Scientist: The target is a DUF3572 domain-containing protein from Hyphomicrobiaceae.

Target sequence: MKKLKLSHEEAEIIGIQALTFIASDPAQLERFAINTGVSAESLRQRAGTSEILLACLGELLRNEPDLLMFCANSDIPPESIQIAEAVLVGTIRDAE

Starting nanobody, numbered sequentially along the chain: EVQLVESGGGLVQPGGSLRLSCAASGGTISNSIIGWFRQAPGKEREFVAAILVPAGIPAYADSVKGRFTISADNSKNTAYLQMNSLKPEDTAVYYCAKFKPGGKLDWGQGTLVTVSS

In silico complex, binder last:
Amino acid sequence: MKKLKLSHEEAEIIGIQALTFIASDPAQLERFAINTGVSAESLRQRAGTSEILLACLGELLRNEPDLLMFCANSDIPPESIQIAEAVLVGTIRDAE
Amino acid sequence: EVQLVESGGGLVQPGGSLRLSCAASGGTISNSIIGWFRQAPGKEREFVAAILVPAGIPAYADSVKGRFTISADNSKNTAYLQMNSLKPEDTAVYYCAKFKPGGKLDWGQGTLVTVSS
Repeated sequence: MKKLKLSHEEAEIIGIQALTFIASDPAQLERFAINTGVSAESLRQRAGTSEILLACLGELLRNEPDLLMFCANSDIPPESIQIAEAVLVGTIRDAE
Repeated sequence: EVQLVESGGGLVQPGGSLRLSCAASGGTISNSIIGWFRQAPGKEREFVAAILVPAGIPAYADSVKGRFTISADNSKNTAYLQMNSLKPEDTAVYYCAKFKPGGKLDWGQGTLVTVSS
């Protein structure tokens, strides 16, 4: 049995992949904007910040069809998405 | 496996500018996420910028937003990081990376940027 563990860097890498996945599909990007309240302009200005990466991971986790598509396309297990979200939450808390 | 070679690092005064290059061989950067990361002495490596080549939305860390610009030239198989308004806090080894499936990256060897009076 292998214990799944992600560094901050690994979590950021997964978050960046999620951001590009969402931003590459106009329908997904529209759902993201509606569900998070982050406009397309705000996304362009803030893409790559921990808050935006976290929002992208959270959106995938709330939408199982999108999550499964992302994981299949990226070859990242769904469990890693949850762990990446948790790591990024911890980073934001530590920076406060 | 793609090979990435960074260049363009050097010594610059605060407020100055540098342009880093990341030349790729053994594979294309097209339709790939190319990123820049940096590691300052005694610190963990941190994300700087990334872009899905050629037309994705560029992503930037908060600390560099508005000062750094990532770009790519598919015809030269090369990515760039334009760094303006440099600060001493930007002193680091800068690494280029190509994202791969499984959350894996191909890394370059790094180029040193020193921002000092």

Read every effect on binding here as a prediction from computed structures, with nothing measured.

What do Pro101Arg/Leu105Gln do in the binder's CDR3?

Colleague: They are predicted to impair binding severely. Originally, Leu105 rests against target Ile13, while Pro101 grazes target Ser74 and Asp75. The mutant cannot be placed reliably, so I can only suspect that glutamine is too polar beside Ile13. The starting sequence remains the template, meaning the best design so far.

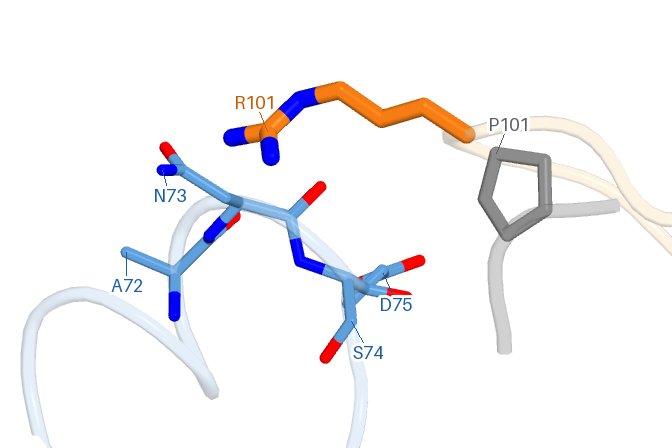
Pro101Arg is overlaid on the template's pose near target Ser74 and Asp75, with the old side chain gray, the new one orange and target residues blue. Here and below, any dashes link polar atoms that lie close in one sampled model; the text follows the consensus of the predictions, so the two can differ.

Scientist: What about Ile57Glu/Ala59Tyr in CDR2?

Colleague: That pair is predicted to be strongly deleterious. In the template, Ile57 meets target Arg44 and Ala59 meets target Ala47. Glutamate might seem a good partner for arginine, but no dependable complex emerges. Tyrosine may be too large for alanine's place.

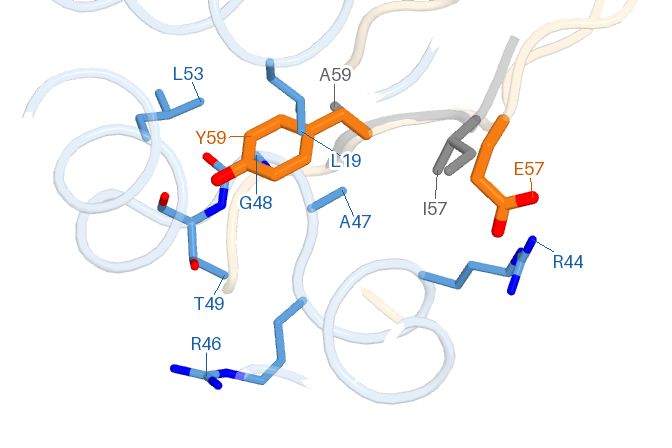
Ile57Glu/Ala59Tyr are overlaid on the template's pose near target Arg44 and Ala47.

Scientist: And Gly102Phe/Gly103Arg in CDR3?

Colleague: These are predicted to impair binding greatly. Binder Gly102 normally forms a backbone hydrogen bond with target Ser74. The new contacts are uncertain, but replacing both glycines could restrict the loop shape that allows this bond.

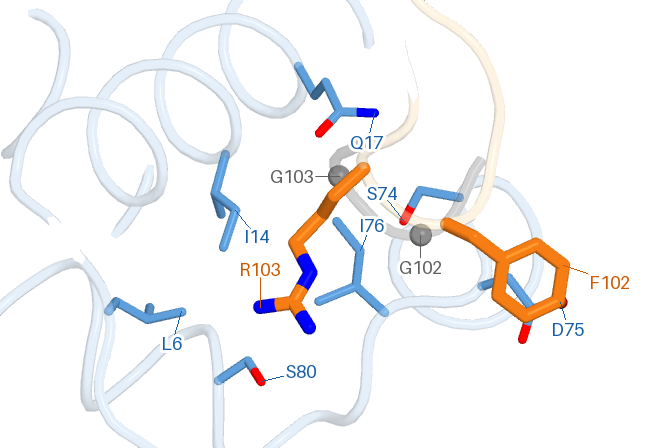
Gly102Phe/Gly103Arg appear with target Ile14, Gln17, Ser74 and Ile76.

Scientist: How does Ile33His/Ala59Ile fare, spanning CDR1 and CDR2?

Colleague: It is predicted to be highly deleterious, with no trustworthy binding arrangement. Histidine replaces a nonpolar side chain lying against target Gln17 and Thr20, and isoleucine adds bulk beside target Ala47. Either could be responsible.

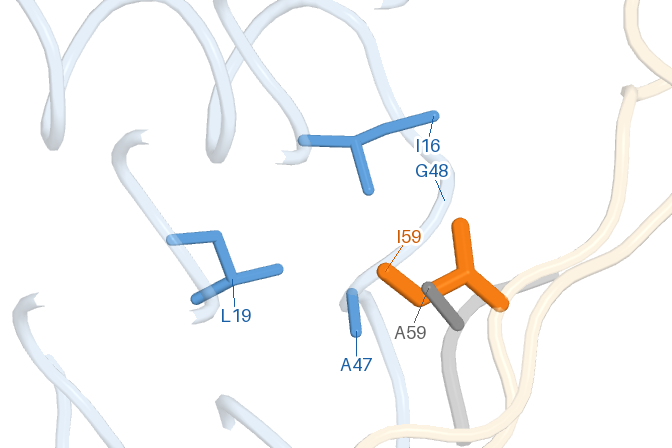
Ala59Ile is shown among target Ile16, Leu19, Ala47 and Gly48.

Scientist: What happens with Ile33Gln/Gly103Phe?

Colleague: The design is predicted to impair binding sharply. Binder Gln33 still meets target Gln17 and trades packing against Thr20 for a hydrogen bond. Binder Phe103 reaches target Leu6, Glu10, Ile14 and Ile76, whereas glycine made only glancing contact. The interface looks richer, so these contacts do not explain the loss.

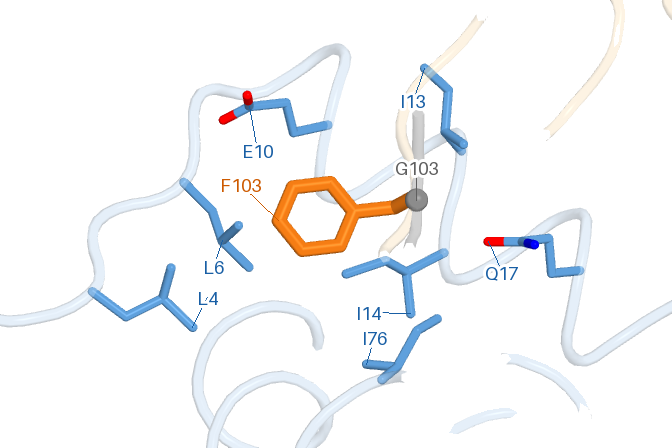
Gly103Phe is drawn with target Leu6, Glu10, Ile14 and Ile76.

Scientist: Suppose CDR2 carries Ile57Leu/Ala59Glu.

Colleague: A strongly deleterious effect is predicted. Whether the contacts with target Arg44 and Ala47 survive is unclear, because the binder's placement is unresolved. Leucine is a conservative change, while glutamate may be costly to bury near Ala47, but their effects cannot be separated.

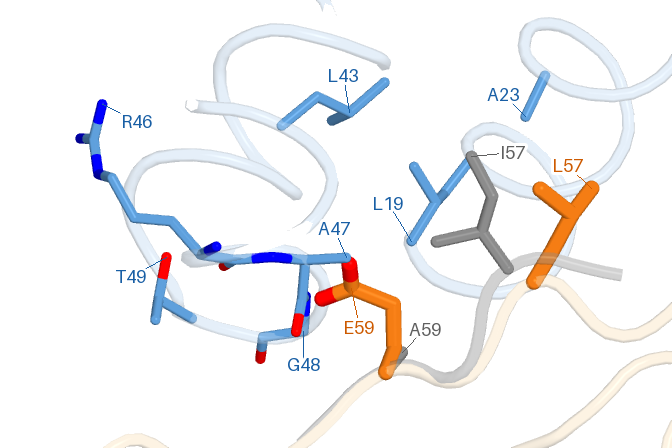
Ile57Leu/Ala59Glu are overlaid on the template's pose near target Leu19, Ala23 and Ala47.

Scientist: What of Leu52Phe/Leu105Val, in CDR2 and CDR3?

Colleague: Together they are predicted to improve binding, and this design becomes the template. Binder Leu52 only skimmed target Thr20 and Ser24, whereas Phe52 settles against Thr20, perhaps because its ring spans the gap. Val105 keeps a nonpolar contact with target Ile13. Elsewhere, binder Ile57 moves from target Arg44 to Ala23. In the framework, Arg45 adds packing against target Glu9, and Phe47 gains a backbone hydrogen bond with target Glu12.

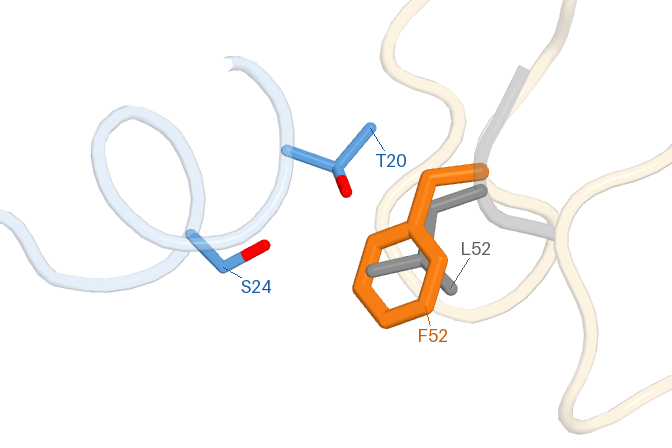
Leu52Phe is shown beside target Thr20 and Ser24.

Scientist: On that template, what do Ile33His/Ile57Ser do?

Colleague: They are predicted to impair binding substantially. His33 retains target Gln17 and Thr20 and adds a hydrogen bond to Thr20, while Ser57 meets target Arg44 instead of Ala23. The binder shifts, gaining contacts around target Arg44 to Ala47 but losing framework packing on target Glu9 and the bond to Glu12. That may be a poor trade.

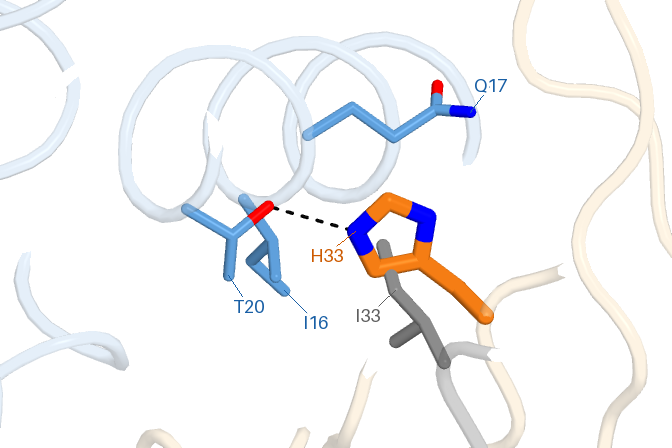
Ile33His appears with target Ile16, Gln17 and Thr20.

Scientist: And Ile57Phe/Gly103Leu?

Colleague: This pair is predicted to be beneficial, and both mutations join the template. Where Ile57 leaned on target Ala23, Phe57 covers Leu19, Ala23, Arg44 and Ala47. Leu103 turns glycine's faint contacts into packing against target Ile13 and Ile14, although binder Val105 loosens from Ile13. Covering more nonpolar surface at both sites plausibly helps, but neither mutation can take sole credit.

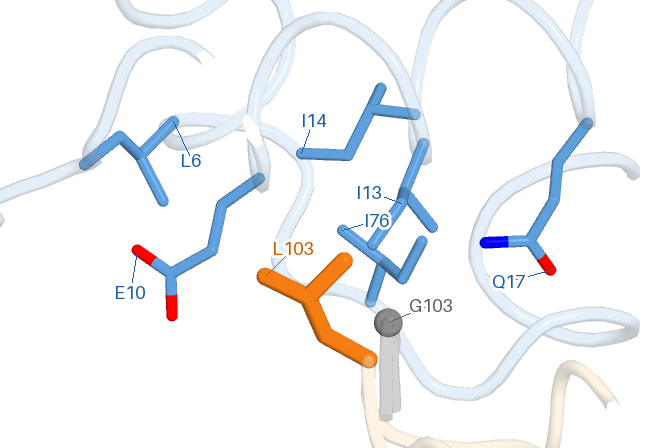
Gly103Leu is drawn with target Ile13, Ile14, Gln17 and Ile76.

Scientist: How about Ala50Val/Phe57Tyr in CDR2?

Colleague: They are predicted to be severely deleterious, and no convincing complex results. Binder Ala50 lies just within reach of target Ile16, where valine might crowd the interface. Tyrosine adds a hydroxyl that may not suit the patch around target Leu19 and Ala23.

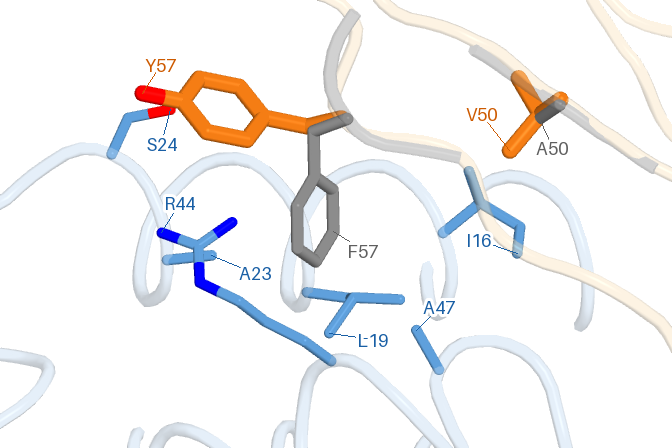
Ala50Val/Phe57Tyr are overlaid on the template's pose near target Ile16, Leu19 and Ala23.

Scientist: What follows from Phe57Ser/Val105Leu?

Colleague: That combination is predicted to impair binding heavily. Position 105, near target Ile13, merely regains its original leucine. The new geometry is uncertain, but losing the ring that spans target Leu19, Ala23, Arg44 and Ala47 seems the likelier cause.

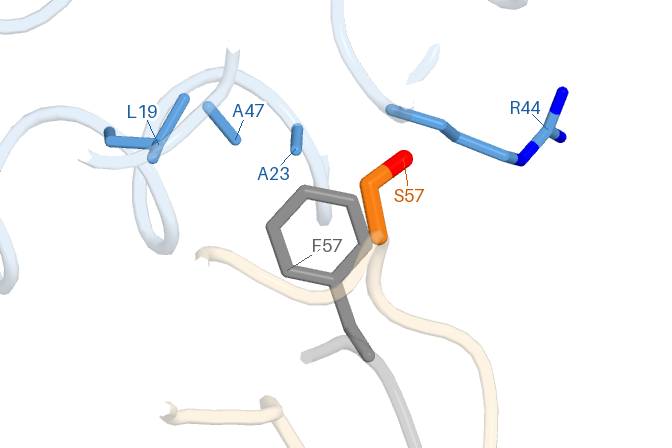
Phe57Ser is shown among target Leu19, Ala23, Arg44 and Ala47.

Scientist: And Ile33Val/Gly102Pro?

Colleague: The prediction is a large deleterious effect. The shorter Val33 keeps target Thr20 but loses Gln17. Pro102 gives up the backbone bond to target Ser74, possibly because proline is rigid and lacks an amide hydrogen. Binder Val105 also replaces Leu103 against target Ile13.

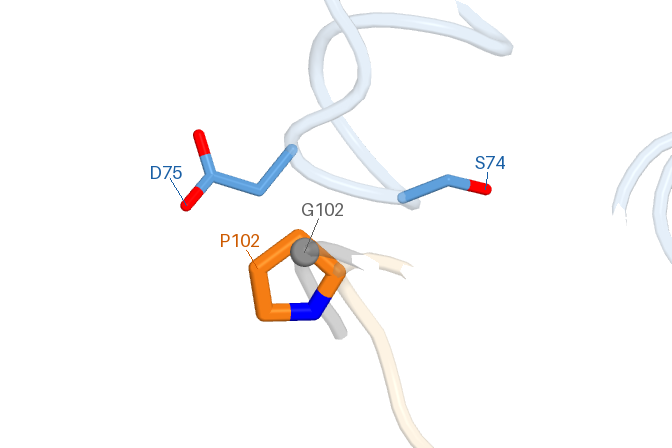
Gly102Pro appears beside target Ser74 and Asp75.

Scientist: What do Pro101Lys/Lys104Arg do in CDR3?

Colleague: They are predicted to be neutral, so the template stands. Unlike the loosely touching proline, Lys101 lies against target Asp75 and hydrogen-bonds to the backbone of Asn73. Position 104 has no lasting target contact either way. Binder Gly102 gains a bond to target Gln17, but Leu103 leaves target Ile13, so gains and losses may cancel.

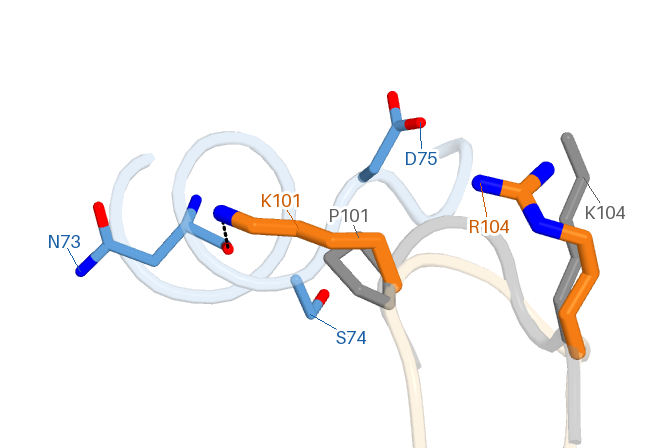
Pro101Lys/Lys104Arg are drawn with target Asn73, Ser74 and Asp75.

Scientist: Consider Ile33Val/Ala59Ser.

Colleague: These are predicted to impair binding greatly, leaving no reliable structure to inspect. Valine may again fall short of target Gln17, and serine brings a polar group to the contact with target Ala47.

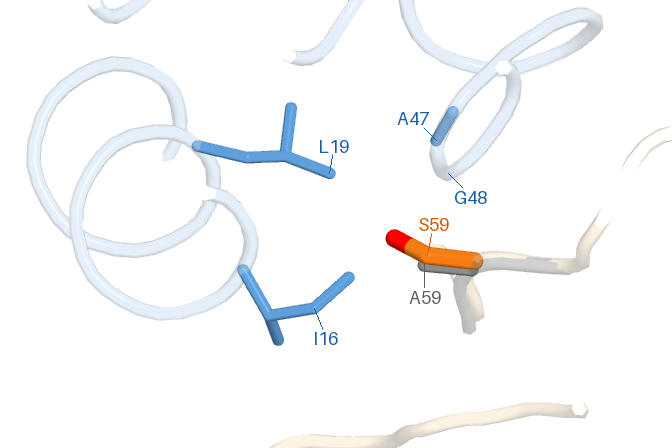
Ala59Ser is overlaid on the template's pose near target Ile16, Leu19 and Ala47.

Scientist: What about Ala59Ser/Phe99Thr?

Colleague: This design is predicted to be very deleterious. In the template's CDR3, Phe99 lies across Ile13, Ile16 and Gln17 on a target helix. Threonine probably covers less of it, but the binding mode is unresolved, and the serine near target Ala47 could also be responsible.

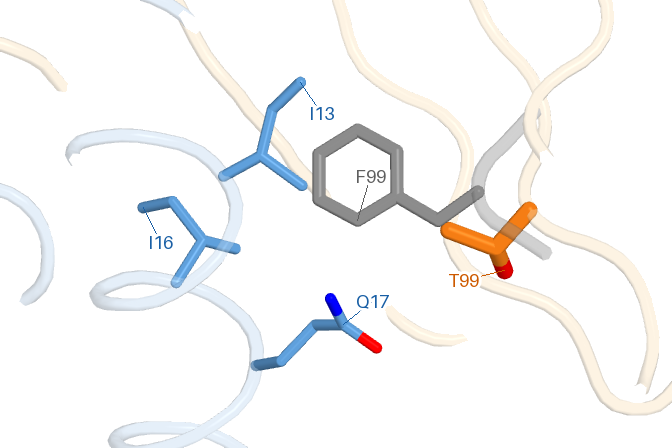
Phe99Thr is overlaid on the template's pose near target Ile13, Ile16 and Gln17.

Scientist: How does Ile33Gln/Gly102Tyr compare with the template?

Colleague: It is predicted to impair binding strongly. Gln33 hydrogen-bonds to target Thr20 but loses isoleucine's packing on Gln17 and Thr20. Tyr102 preserves the backbone bond to target Ser74 and adds contacts with Asp75 and Pro77. Lost packing at position 33 may outweigh those additions, though replacing glycine could also strain the loop.

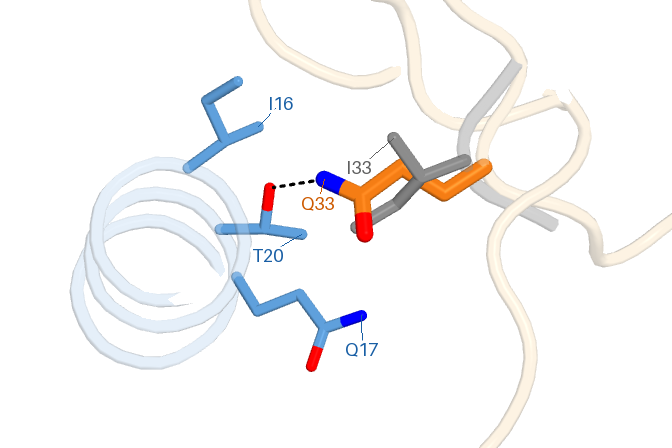
Ile33Gln is shown with target Ile16, Gln17 and Thr20.

Scientist: And Ala59Leu/Pro101Leu?

Colleague: The pair is predicted to be highly deleterious. Leu59 meets target Leu19 instead of Ala47, Leu101 sits more firmly on target Ser74, and Gly102 gains a bond to target Gln17. However, binder Phe37 loses target Ile13, and binder Tyr60 and Asp62 lose hydrogen bonds to the target backbone at Thr49 and Ser50. The added bulk may lever the framework away.

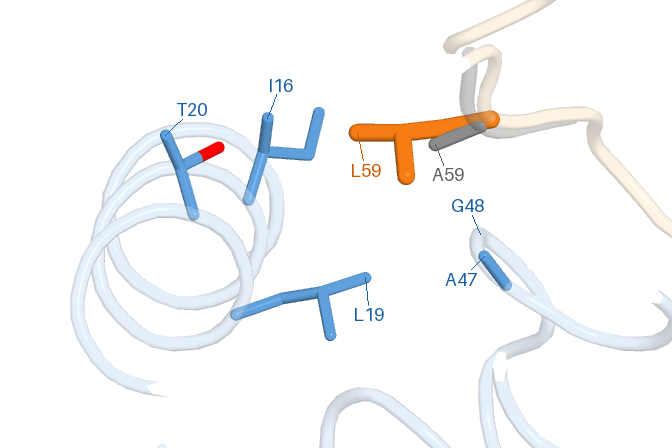
Ala59Leu appears among target Ile16, Leu19 and Ala47.

Scientist: What happens with Ile33Trp/Phe99Arg?

Colleague: They are predicted to impair binding severely, and the binder finds no clear placement. Tryptophan may overfill the space by target Gln17 and Thr20, while arginine brings charge to where phenylalanine covered target Ile13 and Ile16.

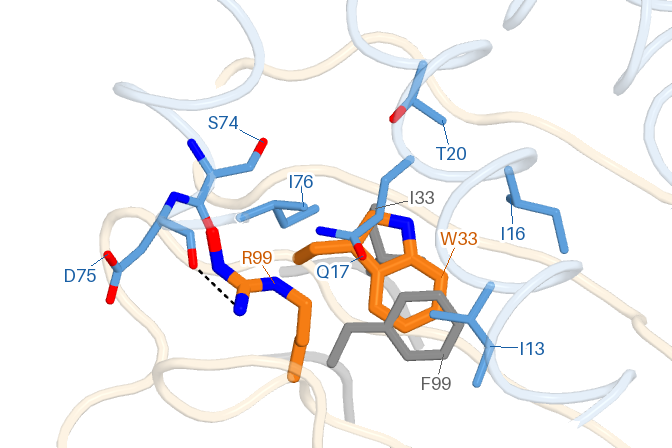
Ile33Trp/Phe99Arg are drawn with target Ile13, Ile16, Gln17 and Thr20.

Scientist: And Pro58Lys/Phe99Leu?

Colleague: The effect is predicted to be neutral, leaving the template unchanged. In CDR2, Pro58 only brushed target Ala47, and Lys58 is similarly peripheral, near Arg44 and Ala47. Leu99 keeps target Ile13 while losing Ile16 and Gln17, which suggests that nonpolar contact with Ile13 matters more than the ring itself.

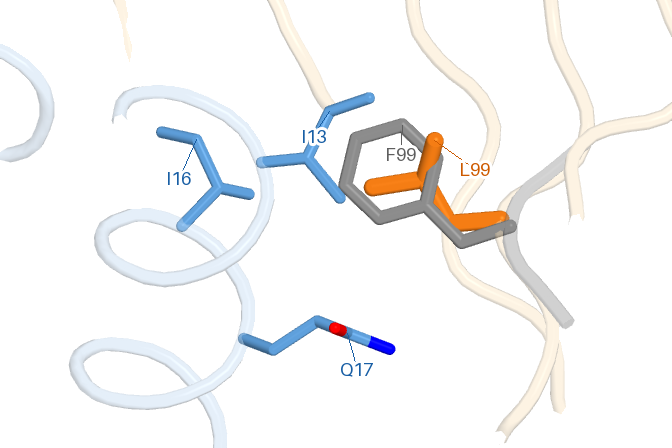
Phe99Leu is shown beside target Ile13, Ile16 and Gln17.

Scientist: Which design is best overall?

Colleague: The one carrying Leu52Phe/Ile57Phe/Gly103Leu/Leu105Val. It is predicted to improve binding over the start, and its interface is modeled with confidence.

Final sequence: EVQLVESGGGLVQPGGSLRLSCAASGGTISNSIIGWFRQAPGKEREFVAAIFVPAGFPAYADSVKGRFTISADNSKNTAYLQMNSLKPEDTAVYYCAKFKPGLKVDWGQGTLVTVSS

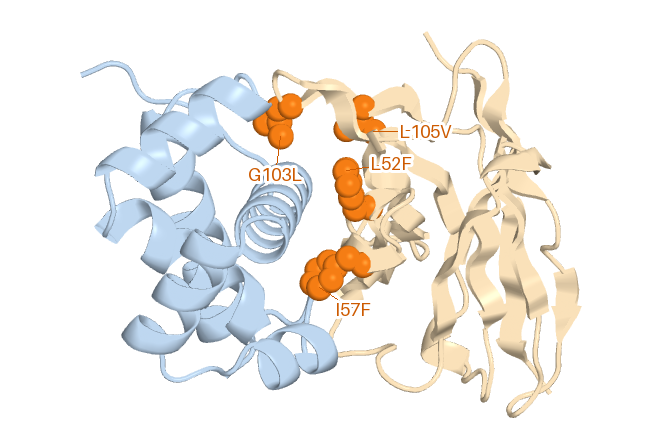
The whole final complex shows the target in pale blue and the binder in pale orange, with side chains that differ from the start as orange spheres.

Scientist: So what does this target want from a binder?

Colleague: The predictions favor fitted nonpolar side chains along the target helix: binder Ile33 on Gln17 and Thr20, Phe52 on Thr20, Leu103 on Ile13 and Ile14, and phenylalanine or leucine at 99 on Ile13. Binder Phe57 bridges target Leu19 and Ala23 to Arg44 and Ala47. They also favor a small alanine at 59 against target Ala47, and glycine at 102 bonded to target Ser74.

The framework carries much of the modeled interface too. Its Phe37, Phe47 and Trp107 provide aromatic packing from target Glu9 to Ile16, and its Arg45 forms a salt bridge with Glu9. Its Tyr60, Asp62 and Lys65 hydrogen-bond along target Gln45 to Ser50.

The predictions argue against replacing binder Ile33, Ala59 or Gly102, and against polar or charged residues at 57 or 99, although each warning rests on paired mutations. Extra bulk or a new hydrogen bond is no assurance of better predicted binding, particularly when existing packing or framework contacts are lost.